Side-chain swaps in a minibinder against a bacterial RNase H-like domain protein

The target was a bacterial reverse transcriptase/retrotransposon-derived protein RNase H-like domain-containing protein.

Target sequence: MSIIIDREKYTALMTLIQTSQGYVGSKVQPNGYTLKCSFDTGFACCISRNTRNSNLSVHFENESTDPATHFAILSAIS

Starting binder sequence: MSDEELKKEFEKMADMSPEEFKKAFDELMKKNGKSSEEVLEKAVIAHKHYMDTAEKNKNDPDTLERLKAILKAKLLELMKQAN

All structures and binding effects described here were predicted by computation, not measured at the bench.

1. After H49N/K74R, the predicted affinity was higher than that of the starting binder. On binder helix 3, His49 had rested against target Phe71, and the smaller Asn49 touched both Phe71 and Leu74. On helix 4, Arg74 behaved like the lysine, lying against target Ser75 and hydrogen-bonding to its backbone. Either the added packing or arginine's broader hydrogen-bonding group may have helped. This mutant became the reference, the design to build on and compare against.

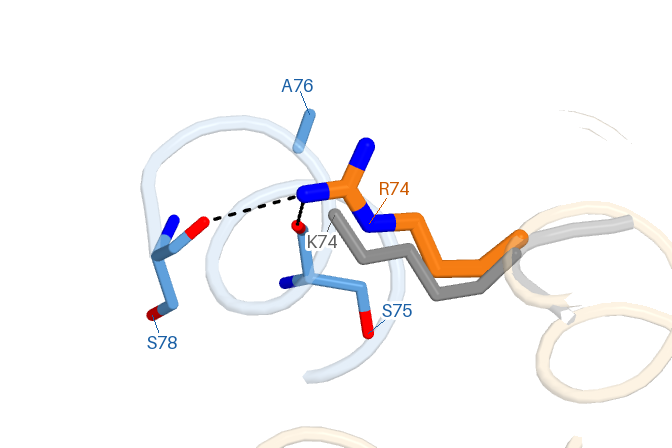
K74R beside target Ser75, Ala76 and Ser78, with the old side chain gray, the new one orange and target residues blue. Only one of the repeated predictions is pictured each time, with dashes for its possible hydrogen bonds; the text follows the consensus of the predictions, so the two can differ.

2. Consider N57W/L67Y/L71Y, which improved predicted binding. The binder shifted, and position 57 on helix 3 left target Pro67 for Glu63 and Ser64. On helix 4, Leu67 had touched target Ala68 and Phe71, whereas Tyr67 met Pro67 and His70 and hydrogen-bonded to His70 and the Glu63 backbone, which a leucine side chain cannot do. Binder position 71 stayed against target Phe71. Elsewhere, binder Lys56 formed a salt bridge with target Glu63, while target Ser78 gained packing from Ile45 and a hydrogen bond from Asn49. These polar links plausibly outweighed the packing lost around target Pro67, Ala68 and Ala72. The mutant became the reference.

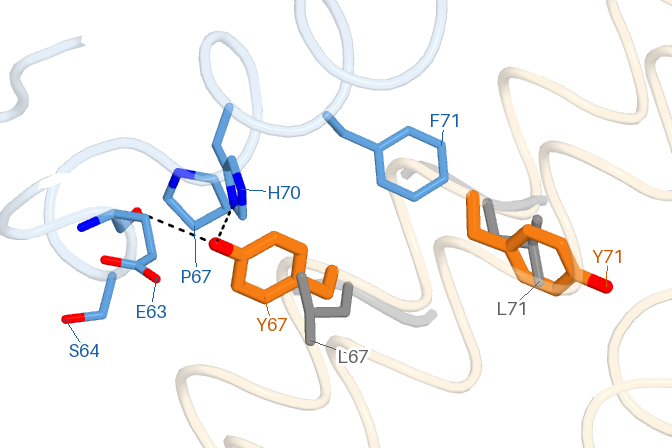
L67Y/L71Y near target Glu63, Pro67, His70 and Phe71, with the old binder laid onto the new pose.

3. The binder was changed by A46F/Y50E/I70A. What followed for predicted binding was severe impairment, with no reliable placement on the target. In the reference, target Phe71 was grazed by Ala46 and held by Tyr50, both on helix 3, while Ile70 on helix 4 covered target Pro67, Ala68 and Phe71. Adding charge beside this nonpolar patch while trimming the isoleucine probably removed hydrophobic support. The swaps were dropped.

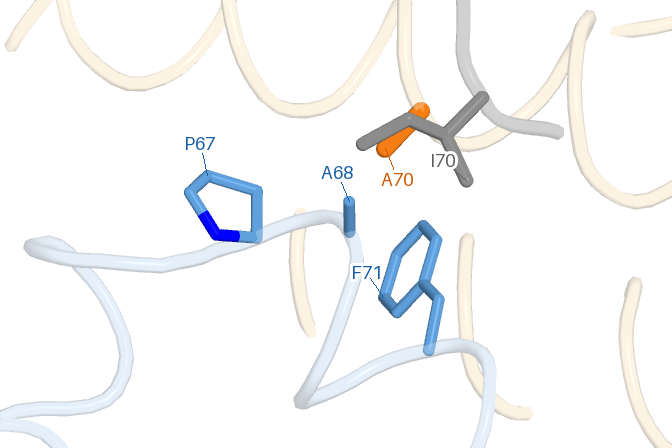
I70A beside target Pro67, Ala68 and Phe71.

4. After A46L/R66N/I70V, the modelled affinity was far lower. Leu46 reached target Phe71 and Val70 kept the isoleucine's partners, but Asn66 on helix 4 only brushed target Pro67, where the longer arginine had packed. Binder Asn49 and Tyr71 lost target Phe71, although Tyr67 gained it, and binder Thr63 lost target Ser64. The new packing apparently did not repay those losses, and the reference stood.

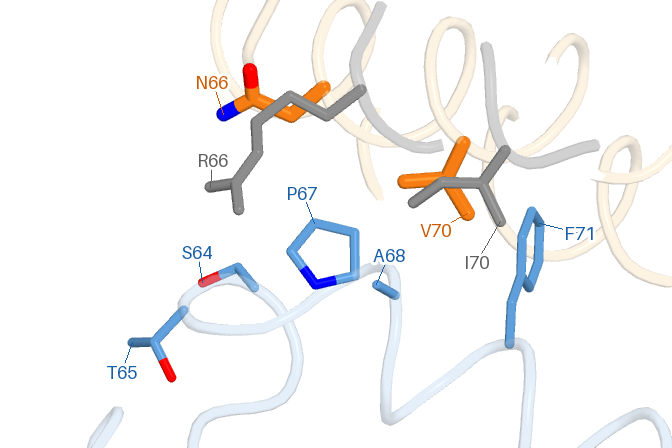
R66N/I70V near target Ser64, Pro67, Ala68 and Phe71.

5. Consider N49M/T53F/W57N, which greatly worsened predicted binding and was discarded. No trustworthy complex emerged, so only the old contacts of these helix 3 residues offered clues. Methionine could not replace the Asn49 hydrogen bond to target Ser78, and asparagine offered less surface than Trp57 to target Glu63 and Ser64. Phenylalanine also added considerable bulk where Thr53 had skimmed target His70 and Leu74.

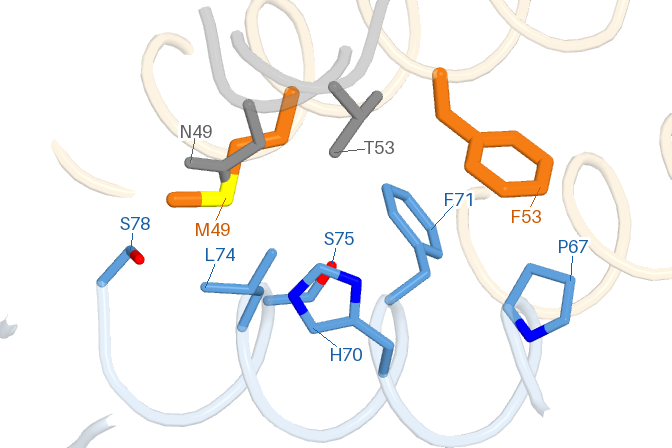
N49M/T53F near target His70, Phe71, Leu74 and Ser78.

6. The swaps Y50M/Y67W brought a large impairment in predicted binding, leaving the binder's position uncertain. Methionine removed the aromatic ring that Tyr50 had set against target Phe71. Tryptophan, larger than Tyr67 and lacking its hydroxyl, was unlikely to reproduce the hydrogen bonds to target His70 and the Glu63 backbone. Either change could have been responsible, and neither was kept.

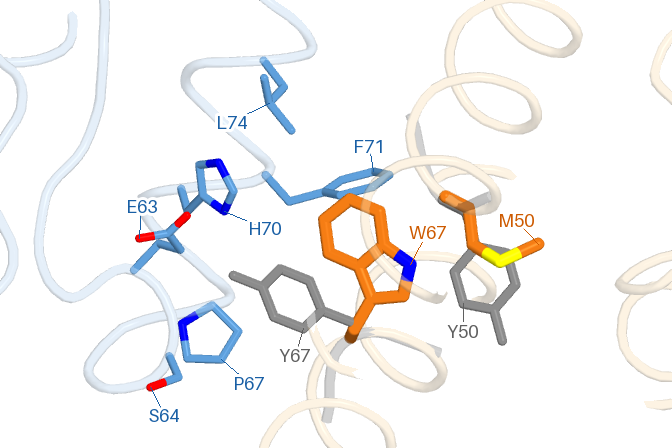
Y50M/Y67W laid onto the reference pose, near target Glu63, His70 and Phe71.

7. After P61E/Y67L/Y71L, the computed affinity was much lower, and no bound arrangement was dependable. Pro61 on helix 4 had made no lasting target contact. The other swaps restored the starting leucines, removing the hydrogen-bonding group of Tyr67 and the ring that Tyr71 had laid against target Phe71. The shifted pose may have relied on those tyrosines. The reference was retained.

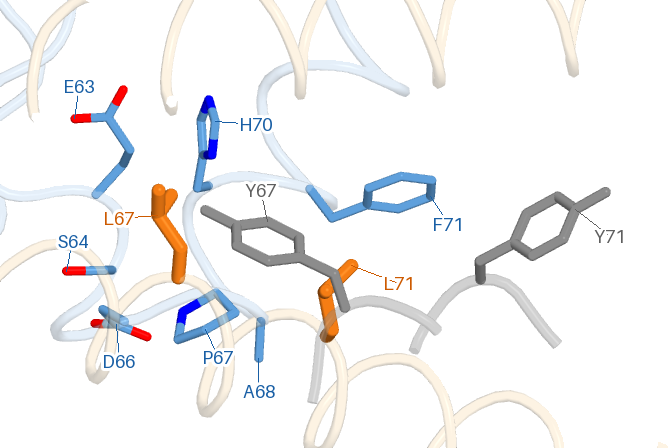
Y67L/Y71L laid onto the reference pose, near target Glu63, Pro67, His70 and Phe71.

8. Consider R66Q/Y67L/I70M, which sharply worsened predicted binding and gave no convincing complex. On helix 4, Arg66 and Ile70 had both leaned on target Pro67, with Ile70 also covering Ala68 and Phe71. Exchanging a branched isoleucine for flexible methionine may have loosened that fit just as the Tyr67 hydrogen bonds were removed. The mutant was set aside.

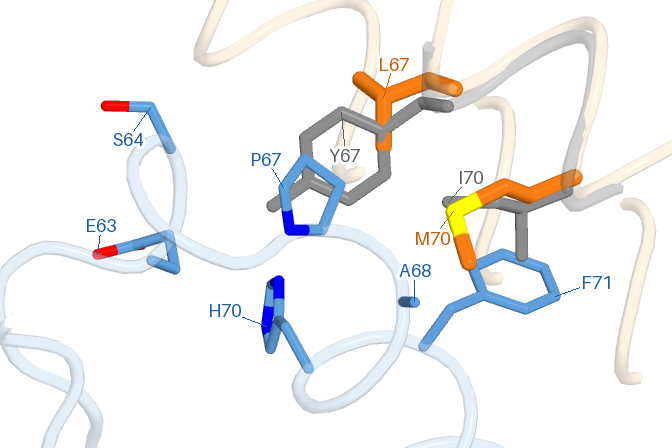
Y67L/I70M laid onto the reference pose, near target Pro67, Ala68, His70 and Phe71.

9. The binder was changed by T53I/W57N/Y67L, and what followed for predicted binding was enhancement. The pose shifted again. Where Thr53 had hardly reached target His70 and Leu74, Ile53 packed against Phe71, as did Leu67, and Asn57 returned to target Pro67. Binder Thr63, Arg66 and Ile70 regained target Pro67, Ala68 and Ala72, respectively, while the Tyr67 hydrogen bonds, the salt bridge and the contacts with target Ser78 disappeared. W57N and Y67L had each appeared in losing mutants, so their value seemed to depend on context, perhaps here a fuller hydrophobic enclosure of Phe71. This mutant became the reference.

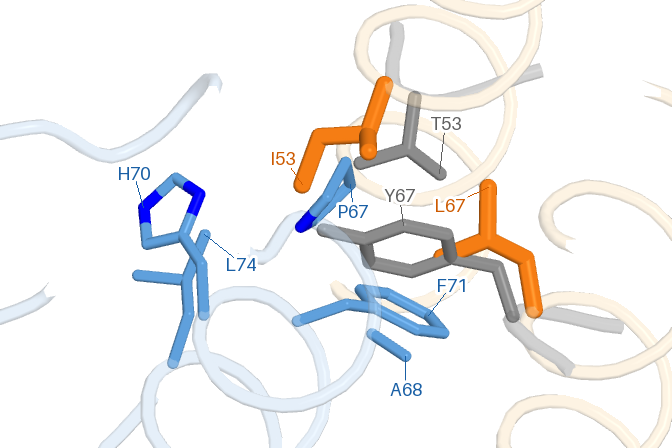
T53I/Y67L near target Pro67, His70, Phe71 and Leu74, with the old binder laid onto the new pose.

10. After Y50W/I70Q/Y71F, the predicted affinity was far lower, and the binder could not be placed with confidence. All the replaced residues had touched target Phe71, and Ile70 had also covered Ala68 and Ala72. A polar glutamine probably suited that nonpolar surface poorly, although the bulkier ring at 50 or the missing hydroxyl at 71 could also have mattered. The reference stayed.

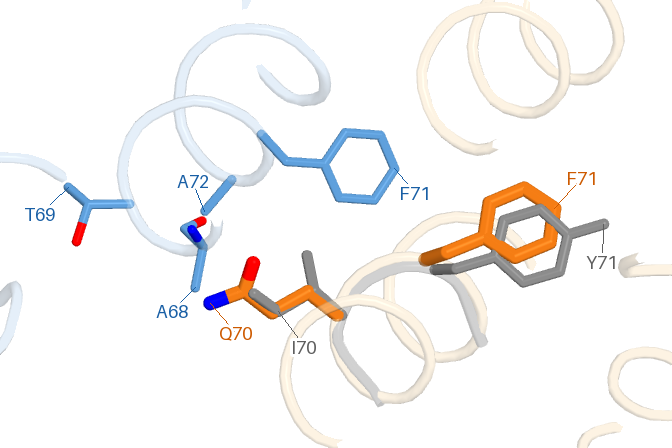
I70Q/Y71F laid onto the reference pose, near target Ala68, Phe71 and Ala72.

11. Consider Y50F/N57Y, which made modelled binding much worse. Phe50 still met target Phe71, and Tyr57 met target Pro67 as the asparagine had. The only contact lost was between binder Asn49 and target Phe71, which hardly explained so large a drop. Even a swap as conservative as removing a hydroxyl could not be assumed harmless, though it was not tested alone. Both swaps were dropped.

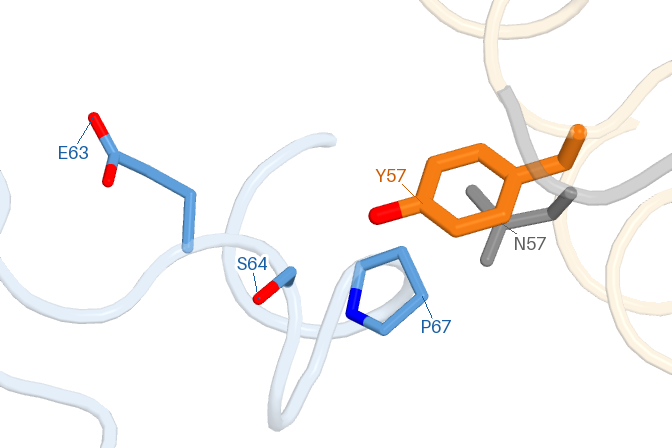
N57Y beside target Glu63, Ser64 and Pro67.

12. Changing the binder by N49W/I53L led to a steep impairment in predicted binding. Trp49 kept the asparagine's contacts with target Phe71 and Leu74 and added Ser78, while Leu53 stayed on Phe71. The contacts did not account for the loss. Leucine branches farther from the backbone than isoleucine and may have fitted differently, but the tryptophan could equally have been responsible. The reference was unchanged.

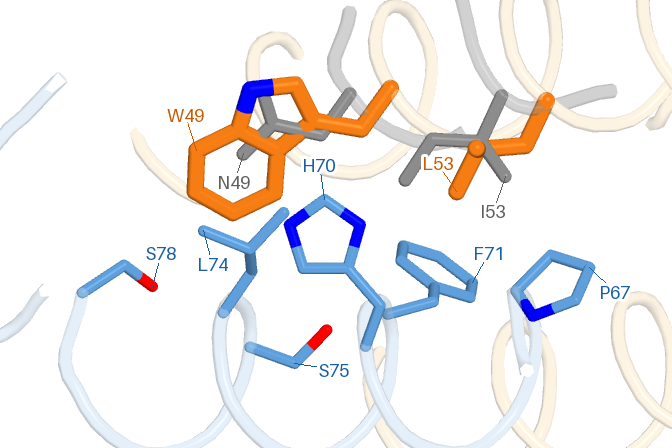
N49W/I53L near target His70, Phe71, Leu74 and Ser78.

13. After N49W/T63I/I70Y, the expected affinity was much lower. Trp49 added a contact with target Met1 and a hydrogen bond to Ser78, and binder Ile53 gained target Pro67. On helix 4, Ile63 kept the threonine's contact with Pro67, and Tyr70 still covered target Ala68, Phe71 and Ala72. A large ring may have sat awkwardly against those alanines, though the contacts showed no such penalty. The mutant was discarded.

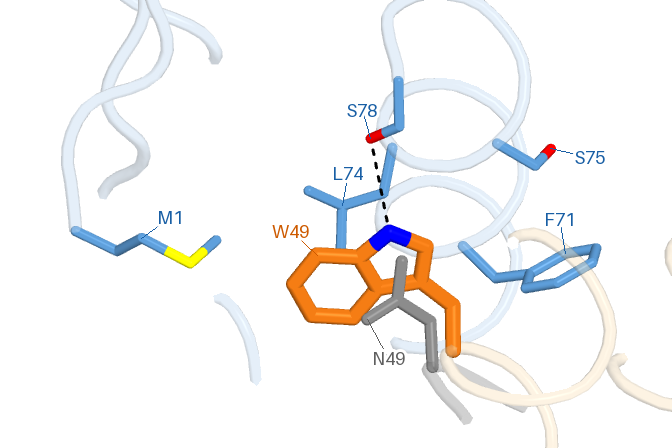
N49W near target Met1, Phe71, Leu74 and Ser78.

14. Consider N49V/I53M/R74Q, which greatly weakened predicted binding and left no credible docked structure. Asn49 and Ile53 had flanked target Phe71, while Arg74 had hydrogen-bonded to the backbone of target Ser75. The shorter, neutral glutamine may have struggled to make that bond, and the other swaps reshaped the surface offered to the ring. None was carried forward.

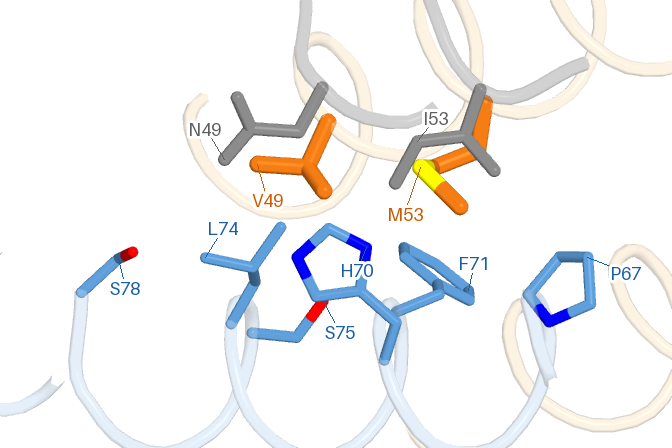
N49V/I53M near target His70, Phe71, Leu74 and Ser75.

15. The binder was changed by A46M/Y50F/L67F. What followed was a major impairment of predicted binding, with no well-defined complex. Tyr50 and Leu67 had pressed on target Phe71 from different helices, and Ala46 had only just reached it. Enlarging both 46 and 67 may have crowded the space for that ring, and the Tyr50 hydroxyl was again absent. The reference held.

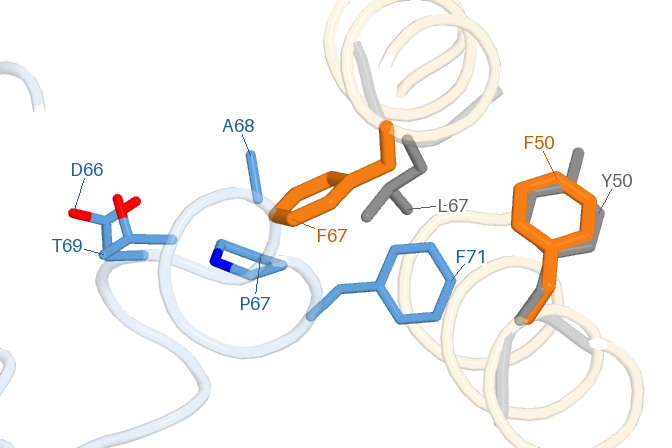
Y50F/L67F laid onto the reference pose, near target Pro67, Ala68 and Phe71.

16. After N49L/Y50M/I53L, the computed affinity was far lower. All the new helix 3 side chains still touched target Phe71, Leu49 added target Ser75, and binder Leu67 gained target Ala68. The contacts gave no clear cause, but the result suggested that greasy side chains were not interchangeable here, and that their shapes mattered. These swaps were dropped.

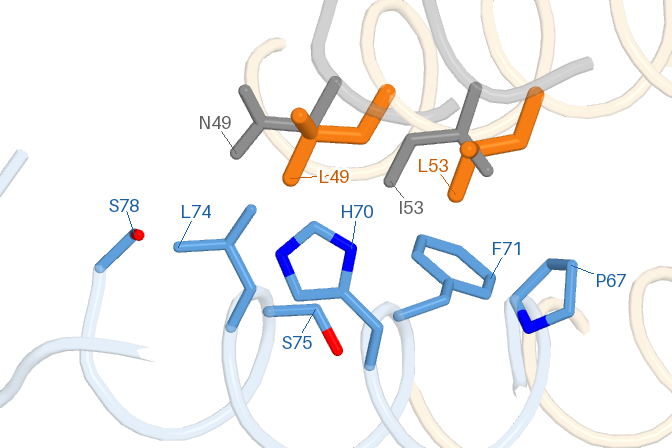
N49L/I53L near target Phe71, Leu74 and Ser75.

17. Consider A46F/N57V/Y71F, which severely worsened predicted binding. Phe46 reached target Phe71 and Ser75, Val57 stayed on target Pro67, and Arg74 gained a hydrogen bond to the target's Ser78 backbone. However, the binder's new Phe71 scarcely met the target's Phe71, Asn49 lost that ring, and Thr63 lost target Pro67. Bulk at 46 may have pushed other binder residues away from the target. The reference remained.

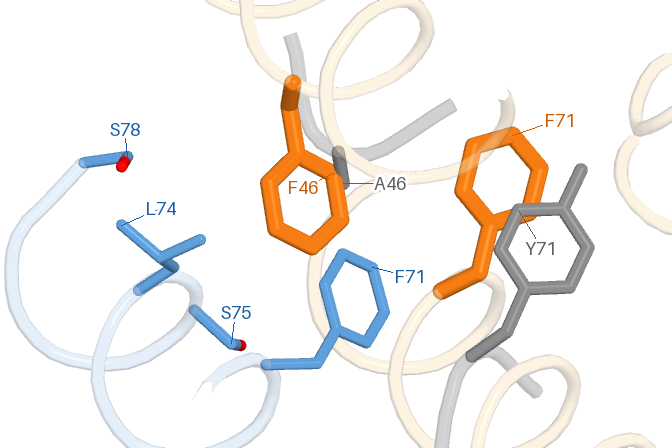
A46F/Y71F near target Phe71, Leu74, Ser75 and Ser78.

18. The swaps N57Y/R74F/E77Q brought an impairment in predicted binding, though not a drastic one. Tyr57 remained on target Pro67, and position 77 on helix 4 had no stable target contact before or after. Phe74 lay against target Phe71, Ser75 and Ala76 but could not donate arginine's hydrogen bond, a plausible cost. Binder Ile70 also lost target Ala72. Closer packing of Ala46 on target Phe71 and a new Asn49 hydrogen bond to target Ser75 apparently did not compensate, and the mutant was not kept.

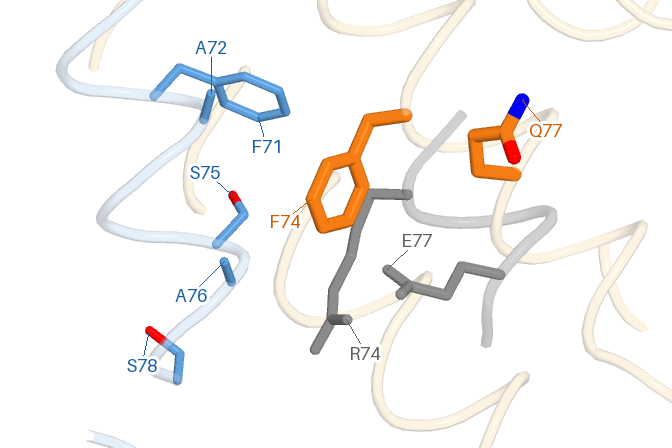
R74F/E77Q near target Phe71, Ala72, Ser75 and Ala76.

19. After A46V/N49Y/I70V, the predicted affinity was about the same. Val46 packed against target Phe71 and Ser75, going beyond alanine's light touch, and Tyr49 kept target Phe71 and Leu74. The shorter Val70 held target Phe71 and Ala72 but lost Ala68. The gain on one helix may have balanced the loss on the other, and the reference stood.

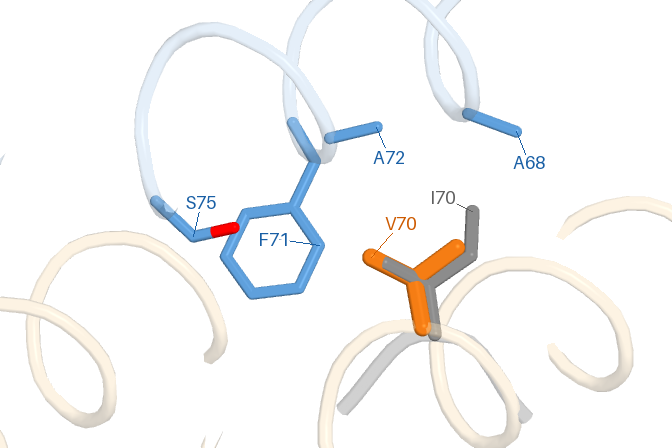
I70V beside target Ala68, Phe71, Ala72 and Ser75.

The best design overall was mutant 9, which was predicted to bind far better than the start and had a confidently modelled interface. Its net changes were H49N/T53I/L71Y/K74R, since positions 57 and 67 had returned to their starting residues.

Final binder sequence: MSDEELKKEFEKMADMSPEEFKKAFDELMKKNGKSSEEVLEKAVIAHKNYMDIAEKNKNDPDTLERLKAIYKARLLELMKQAN

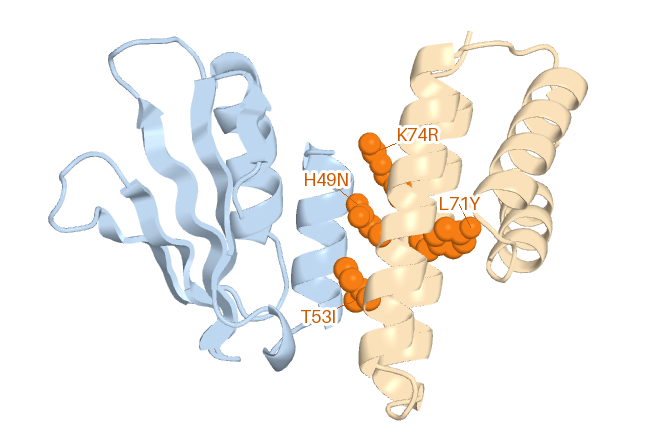
The final complex, with the target pale blue, the binder pale orange and side chains that differ from the start as orange spheres.

The predictions favored a binder that surrounded target Phe71 from helices 3 and 4, using tyrosines at 50 and 71 and branched nonpolar side chains in Ile53, Leu67 and Ile70. Ile70 also covered target Ala68 and Ala72. Around this core they favored more polar residues: Asn49 against target Phe71 and Leu74, Asn57 and Thr63 against target Pro67, Arg66 against target Ala68, and a long hydrogen-bond donor at 74 to reach the backbone of target Ser75. Valines at 46 and 70 with tyrosine at 49 were tolerated as a set.

The predictions disfavored every mutant that replaced binder Tyr50 or Tyr71, put anything larger than valine at 46, exchanged Ile53 for leucine or methionine, used anything but isoleucine or valine at 70, or replaced Arg74 with glutamine or phenylalanine. Because swaps always came in groups, these were patterns and not proven effects of single residues. Extra contacts often accompanied weaker predicted binding, so the models favored preserving the fit around target Phe71 over adding bulk to reach more of the surface.